# A nanobody against a Burkholderiales CENP-V/GFA domain-containing protein

Target sequence: MKPLLAGGCLCGAVHYSVKDEFIYALNCHCSNCRRATGSAFKPFAGIERDKLCITQGKDNLLIFGDERASHDVHCKTCGSLMFSVVRHGEFVHVTLGTLTDTPTIRPTAHIFVGSKAAWHAITDQLPQHEEFD

Starting nanobody: QWQLVESGGGLVQAGGSLRLSCTASGFTRRPSLMGWYRQTAGNEREWVALIMFSGLTYYADSVKGRFTISRDNAKNTVYLQMNSLKPEDTAVYYCTAVIASDGERDEYQYWGQGTPVTVSS

Predicted structure:
């Protein structure tokens, strides 16, 4: 049984747990991810939705998007983007920066690099893809 | 209309091998990720192996070293070579395809009908 990892928002109002069973991890350079995080890219890891649980602050969430479809889950107080719900609610992409425990998985590629911020240079040797792959 | 057509399932003795295939057709965009999940009676569907269009592969711990996923992009077909099969691998194997439409935020995931695999002891 894999251990549970802890994560949460900046202000501490929202905490979540997730099994250390991520399927993939990627650095997304798409414009939506850059604007949603305020960063050059979104490092995230994907896992089934039922392996993540909000452990504190369920009533302090801000949802951006259709809750029955793909949407972003933020802390209502501090704005941290903790994870995105995708695939019609069956899967999540956890924003790696909101984990307080270190997952075993590491990002293996950059995706959507055609939308990479012009002021950011990729200096690692990971593969770079124009789209999700 | 889109289709995911699986083939290659069946009955095999423990220690044996099977090769599953899945062909995607009729999608308006090429799938960015394809692969296999499996489901045993009374349990939730679990992932097995995934492959990106680029060729990057991911495997569940329970199948690493025994299963190999590959992709023929010209045929829009993925293959799962299953070696050293165990009775615990008995399941219905489902092909899946993911279409990323707006970055990672608005993905669609599609499923085949499933192909049964039985590994007898």

The site on this CENP-V/GFA domain-containing protein is built mainly of strands and loops. It combines the target's hydrophobic I23, Y24 and F132 with its charged K42, R87, E131 and D133. Both chains are numbered sequentially, without an antibody scheme.

All structures and binding changes described here are computational predictions, not observations. Each design is made from, and compared with, the best one so far, called the template.

## E104->S

In CDR3, E104 forms a salt bridge with target K42, hydrogen-bonds to H93 and rests against C33 and F44. With serine, predicted affinity increases, and this design becomes the template. S104 only grazes the target, which suggests that a small side chain suits this spot better than a long one, even with a charge partner available.

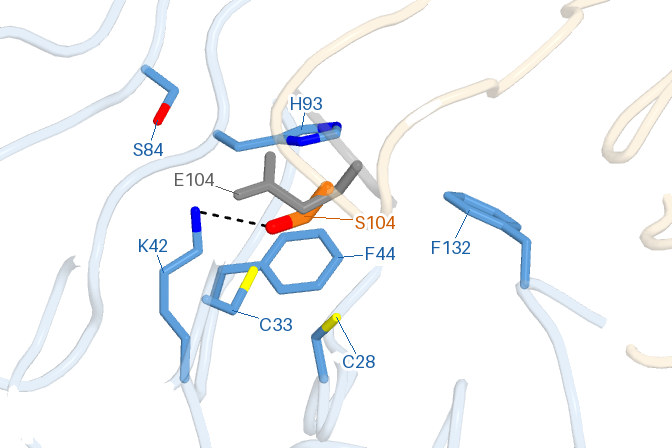
E104->S near target C33, K42, F44 and H93, with the old side chain gray, the new one orange and target residues blue. Only one of the repeated predictions is pictured each time, with dashes for its possible hydrogen bonds; some don't hold up in repeat predictions, and the text doesn't count them.

## R30->G and D106->S

R30 in CDR1 pairs with target E131 and D133, while D106 in CDR3 hydrogen-bonds to target S70. The calculation disfavors the design. G30 has no stable contact, and S106 just reaches target N32. Either loss of polar contacts could be responsible.

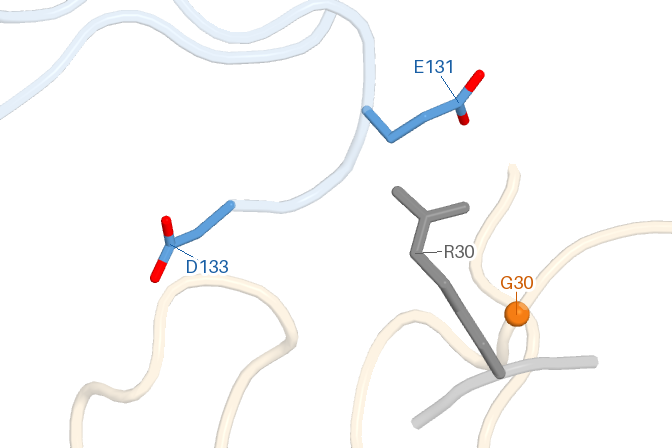
R30->G beside target E131 and D133.

## S54->Y

S54 in CDR2 lightly contacts target H129 and D133. Predicted affinity is essentially unchanged, so the template stays. The tyrosine lies against target I111 and H129, but binder R30 and F53 lose contacts with target D133, perhaps cancelling the gain.

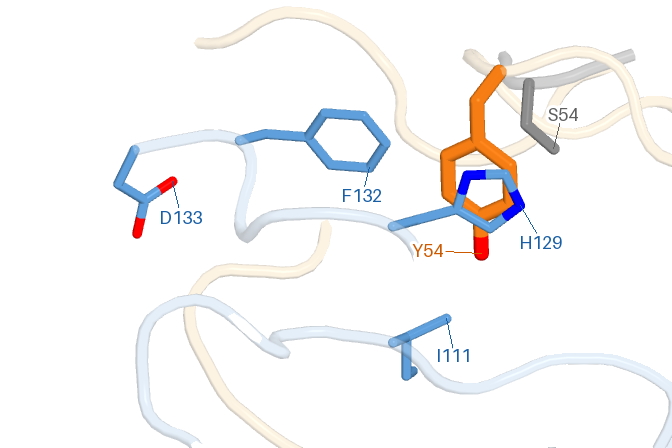
S54->Y with target I111, H129, F132 and D133.

## L50->R

L50 in CDR2 makes marginal contact with target I23. The calculation shows no clear preference, and leucine is kept. In a shifted pose, R50 forms a salt bridge with target E90 and leans on F91. Losses elsewhere, including binder W47 against target I23, may offset this.

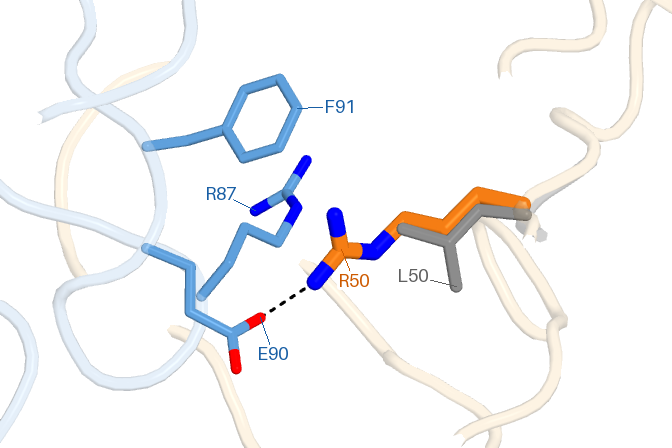
L50->R with target R87, E90 and F91, the old binder overlaid on the new pose.

## L33->E and M52->F

L33 in CDR1 brushes target Y24 and R87, and M52 in CDR2 sits against target L26 and F132. The result is a poorer predicted binder. E33 pairs with target R87, and F52 meets target Y24, F132 and D133, while binder Y58 and D61 lose polar contacts. Stripping water from the glutamate may cost more than its salt bridge returns, but the replacements are not tested separately.

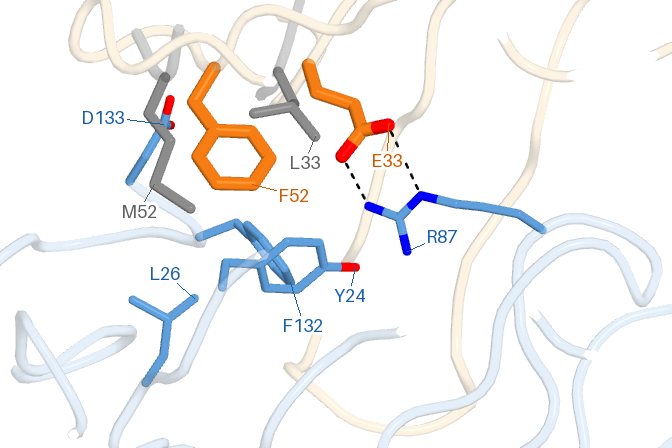
L33->E and M52->F among target Y24, L26, R87, F132 and D133.

## S54->G and R105->K

S54 skims target H129 and D133. R105 in CDR3 lies on target F64, pairs with D72 and bonds through its backbone to S70. Predicted affinity holds about level, and neither replacement is retained. Lysine preserves the salt bridge and backbone bond, while G54 still grazes target D133, so little of importance seems to change.

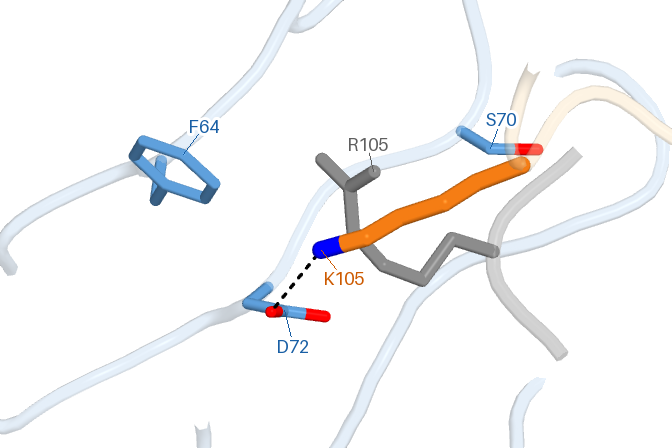
R105->K with target F64, S70 and D72, the old binder overlaid on the new pose.

## M52->F and L56->S

M52 contacts target L26 and F132, and L56, also in CDR2, just reaches target T108, A109 and H129. This pair is favored by the calculation and enters the template.

F52 settles against target Y24, F132 and D133, and S56 brushes D133. Binder framework residues Y37 and W47 gain contacts with target E90 and E48, respectively, although binder R30 loses its salt bridges. A phenyl ring plausibly suits its aromatic neighbors. However, F52 also occurs in the disfavored design with E33, so the accompanying replacement matters.

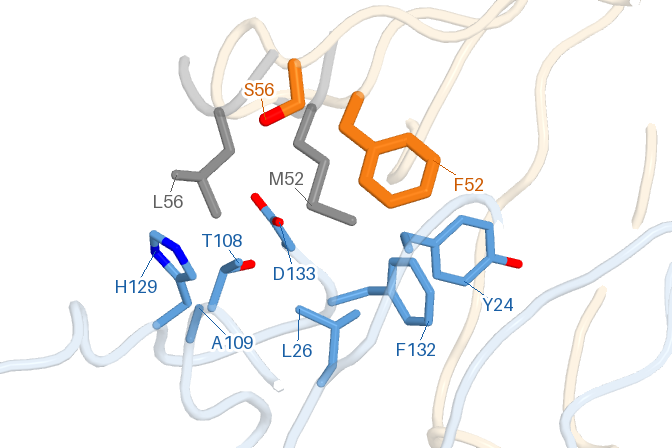
M52->F and L56->S with target Y24, L26, H129, F132 and D133.

## R105->L

R105 now stretches across target F64, G65, S70 and H71 and pairs with D72. Predicted affinity decreases with leucine, which retains only the contact with target F64. The loss of charge and reach is the likely cause, and binder D102 and G103 also lose hydrogen bonds to target N32 and K42.

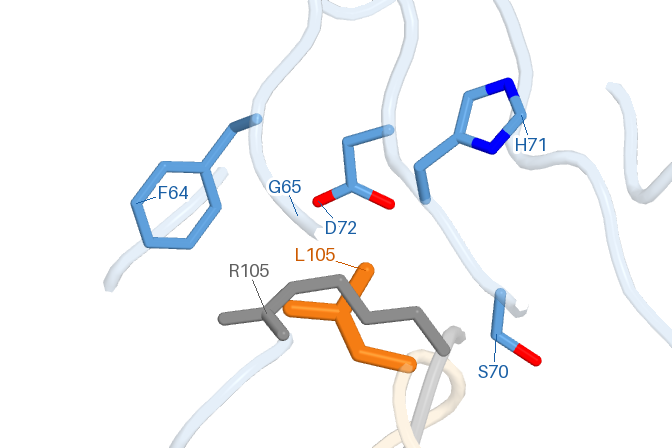
R105->L with target F64, G65, S70, H71 and D72.

## R30->P and R105->L

In the template, R30 only skims target E131 and F132, while R105 holds its salt bridge with target D72. The design is strongly disfavored by the calculation. P30 makes no lasting contact, and L105 touches target F64 and bonds through its backbone to S70. Since the drop exceeds that for R105->L alone, proline appears to add a penalty, possibly by constraining the CDR1 backbone.

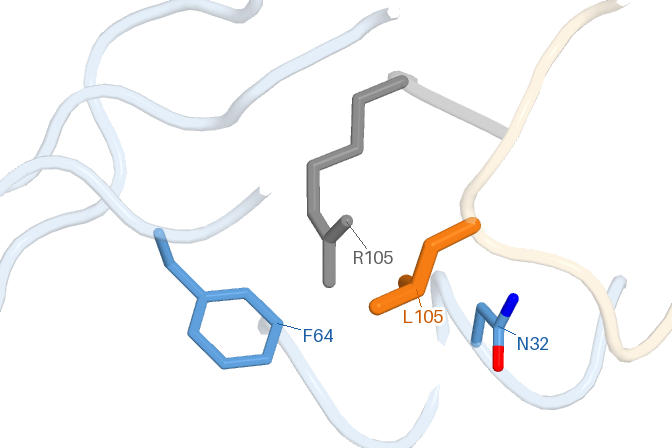
R105->L with target N32 and F64, the old binder overlaid on the new pose.

## S54->K

S54 now hydrogen-bonds to target D133 through both side chain and backbone. Lysine gives a poorer predicted binder. It keeps a backbone bond but forms no salt bridge with that aspartate, and CDR3 loses hydrogen bonds too. Serine may matter more here than in the earlier template, where it was loosely engaged and replaceable.

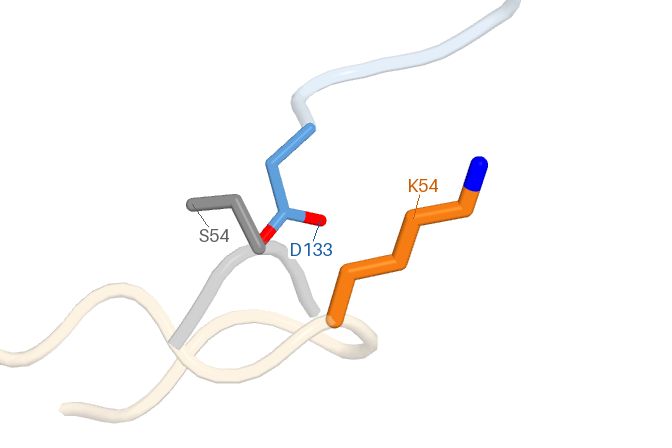
S54->K beside target D133.

## G103->N and S104->G

In CDR3, the G103 backbone hydrogen-bonds to target K42 and H93, and S104 to target D72 and S84. Predicted affinity decreases sharply. All these bonds disappear: N103 rests on target N32, and G104 has no stable partner. Glycine at 103 may allow a close approach that asparagine cannot, although the pair does not isolate this effect.

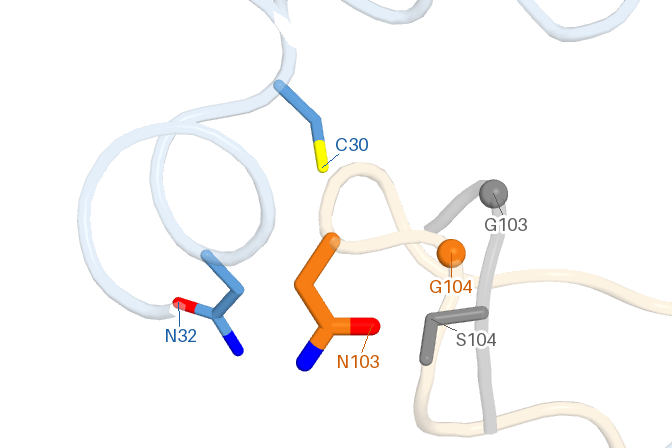
G103->N and S104->G with target C30 and N32, the old binder overlaid on the new pose.

## R105->F

R105 covers target F64 and its neighbors and pairs with D72. The calculation disfavors phenylalanine. The ring still contacts target F64, S70, H71 and D72 but cannot form the salt bridge. As lysine is tolerated and leucine is not, positive charge is probably what counts.

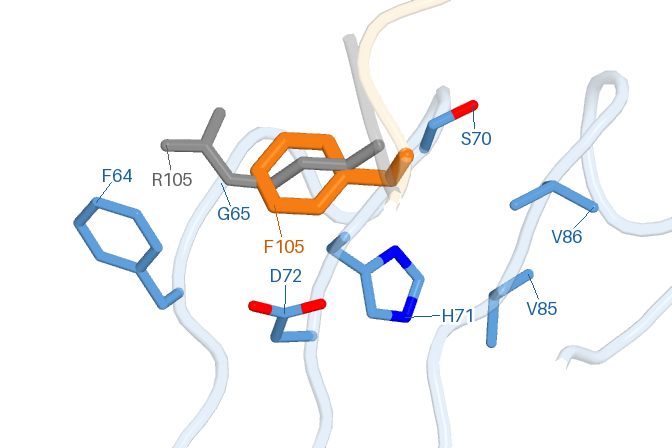
R105->F with target F64, S70, H71 and D72.

## R29->W and S104->R

R29 in CDR1 pairs with target E131, and S104 bonds to target D72 and S84. This design is a poorer predicted binder, leaving the template in place. W29 finds no steady partner, and R104 makes only a backbone bond to target N32. The lost salt bridge, excess bulk at 104, or both may account for this.

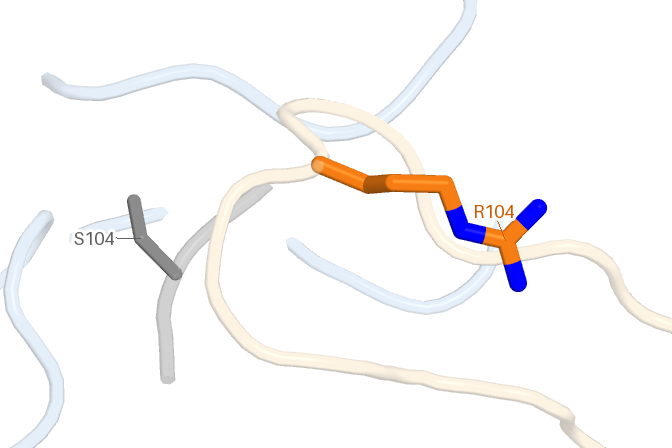
S104->R, the old binder overlaid on the new pose, with no target residue near enough to draw.

## L33->I and S101->Y

L33 grazes target R87, and S101 in CDR3 grazes target F112. Predicted affinity increases, and both replacements join the template. I33 now lies against target F132, and binder V98 gains contact with target R87, while Y101 remains at the fringe of target F112. Closer packing around isoleucine is a plausible reason, though tyrosine may contribute.

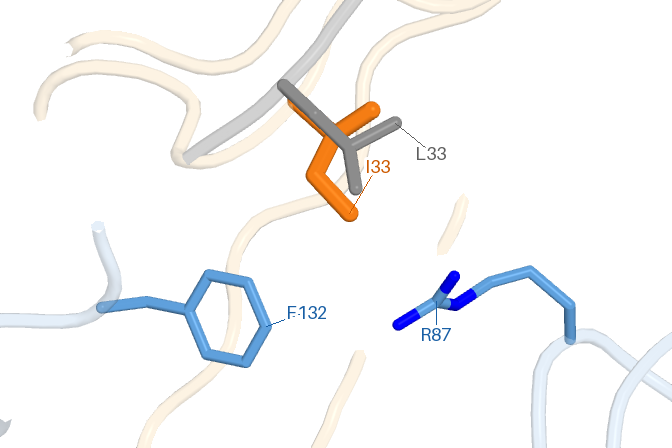
L33->I with target R87 and F132.

## S104->G and Q109->Y

S104 hydrogen-bonds to target D72 and S84, and Q109 in CDR3 lightly touches target R87 and H88. The design is a better predicted binder and becomes the template. Y109 spreads over target R87, H88 and E90 and hydrogen-bonds to E90. G104 makes only glancing contacts, and binder E107 loses its salt bridge with target R87. The tyrosine may outweigh these losses. Glycine is evidently acceptable at 104 here, which casts suspicion on N103 in the earlier pair.

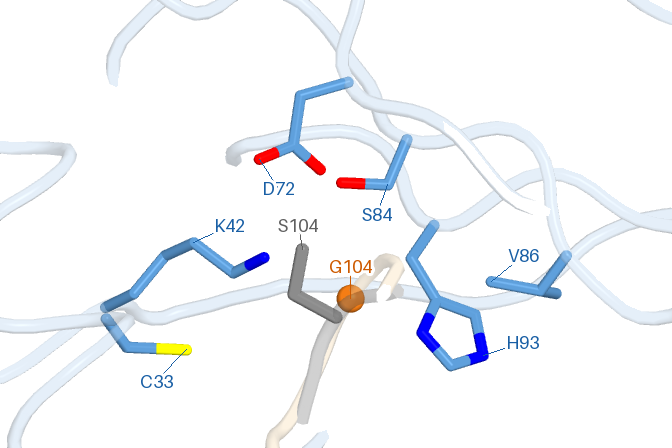
S104->G with target K42, D72, S84, V86 and H93.

## What the target asks of a binder

The best design overall: QWQLVESGGGLVQAGGSLRLSCTASGFTRRPSIMGWYRQTAGNEREWVALIFFSGSTYYADSVKGRFTISRDNAKNTVYLQMNSLKPEDTAVYYCTAVIAYDGGRDEYYYWGQGTPVTVSS

It carries L33->I, M52->F, L56->S, S101->Y, E104->G and Q109->Y. It is a far better predicted binder than the starting nanobody, and its interface is modelled with confidence.

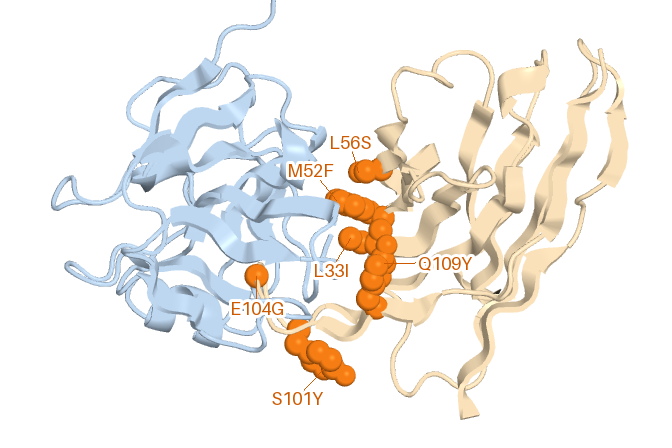
The final complex, with the target pale blue, the binder pale orange and side chains that differ from the start as orange spheres.

The predictions favor a compact CDR3 tip: glycine at 103, whose backbone bonds to target K42 and H93, and a small residue at 104. Position 105 calls for a positive side chain facing target D72. Around this center, the favored design sets I33 and F52 against target F132, S54 against target D133, and Y109 across target R87, H88 and E90, although I33, F52 and Y109 are each supported only by paired replacements. Binder R29 and R30 pair with target E131, and framework Y37 and W47 extend the interface to target E90 and E48.

The calculation argues against glutamate at 104, hydrophobic residues at 105 and lysine at 54. With less certainty, it also disfavors arginine at 104, glutamate at 33, asparagine at 103 and removal of either CDR1 arginine, especially for proline at 30.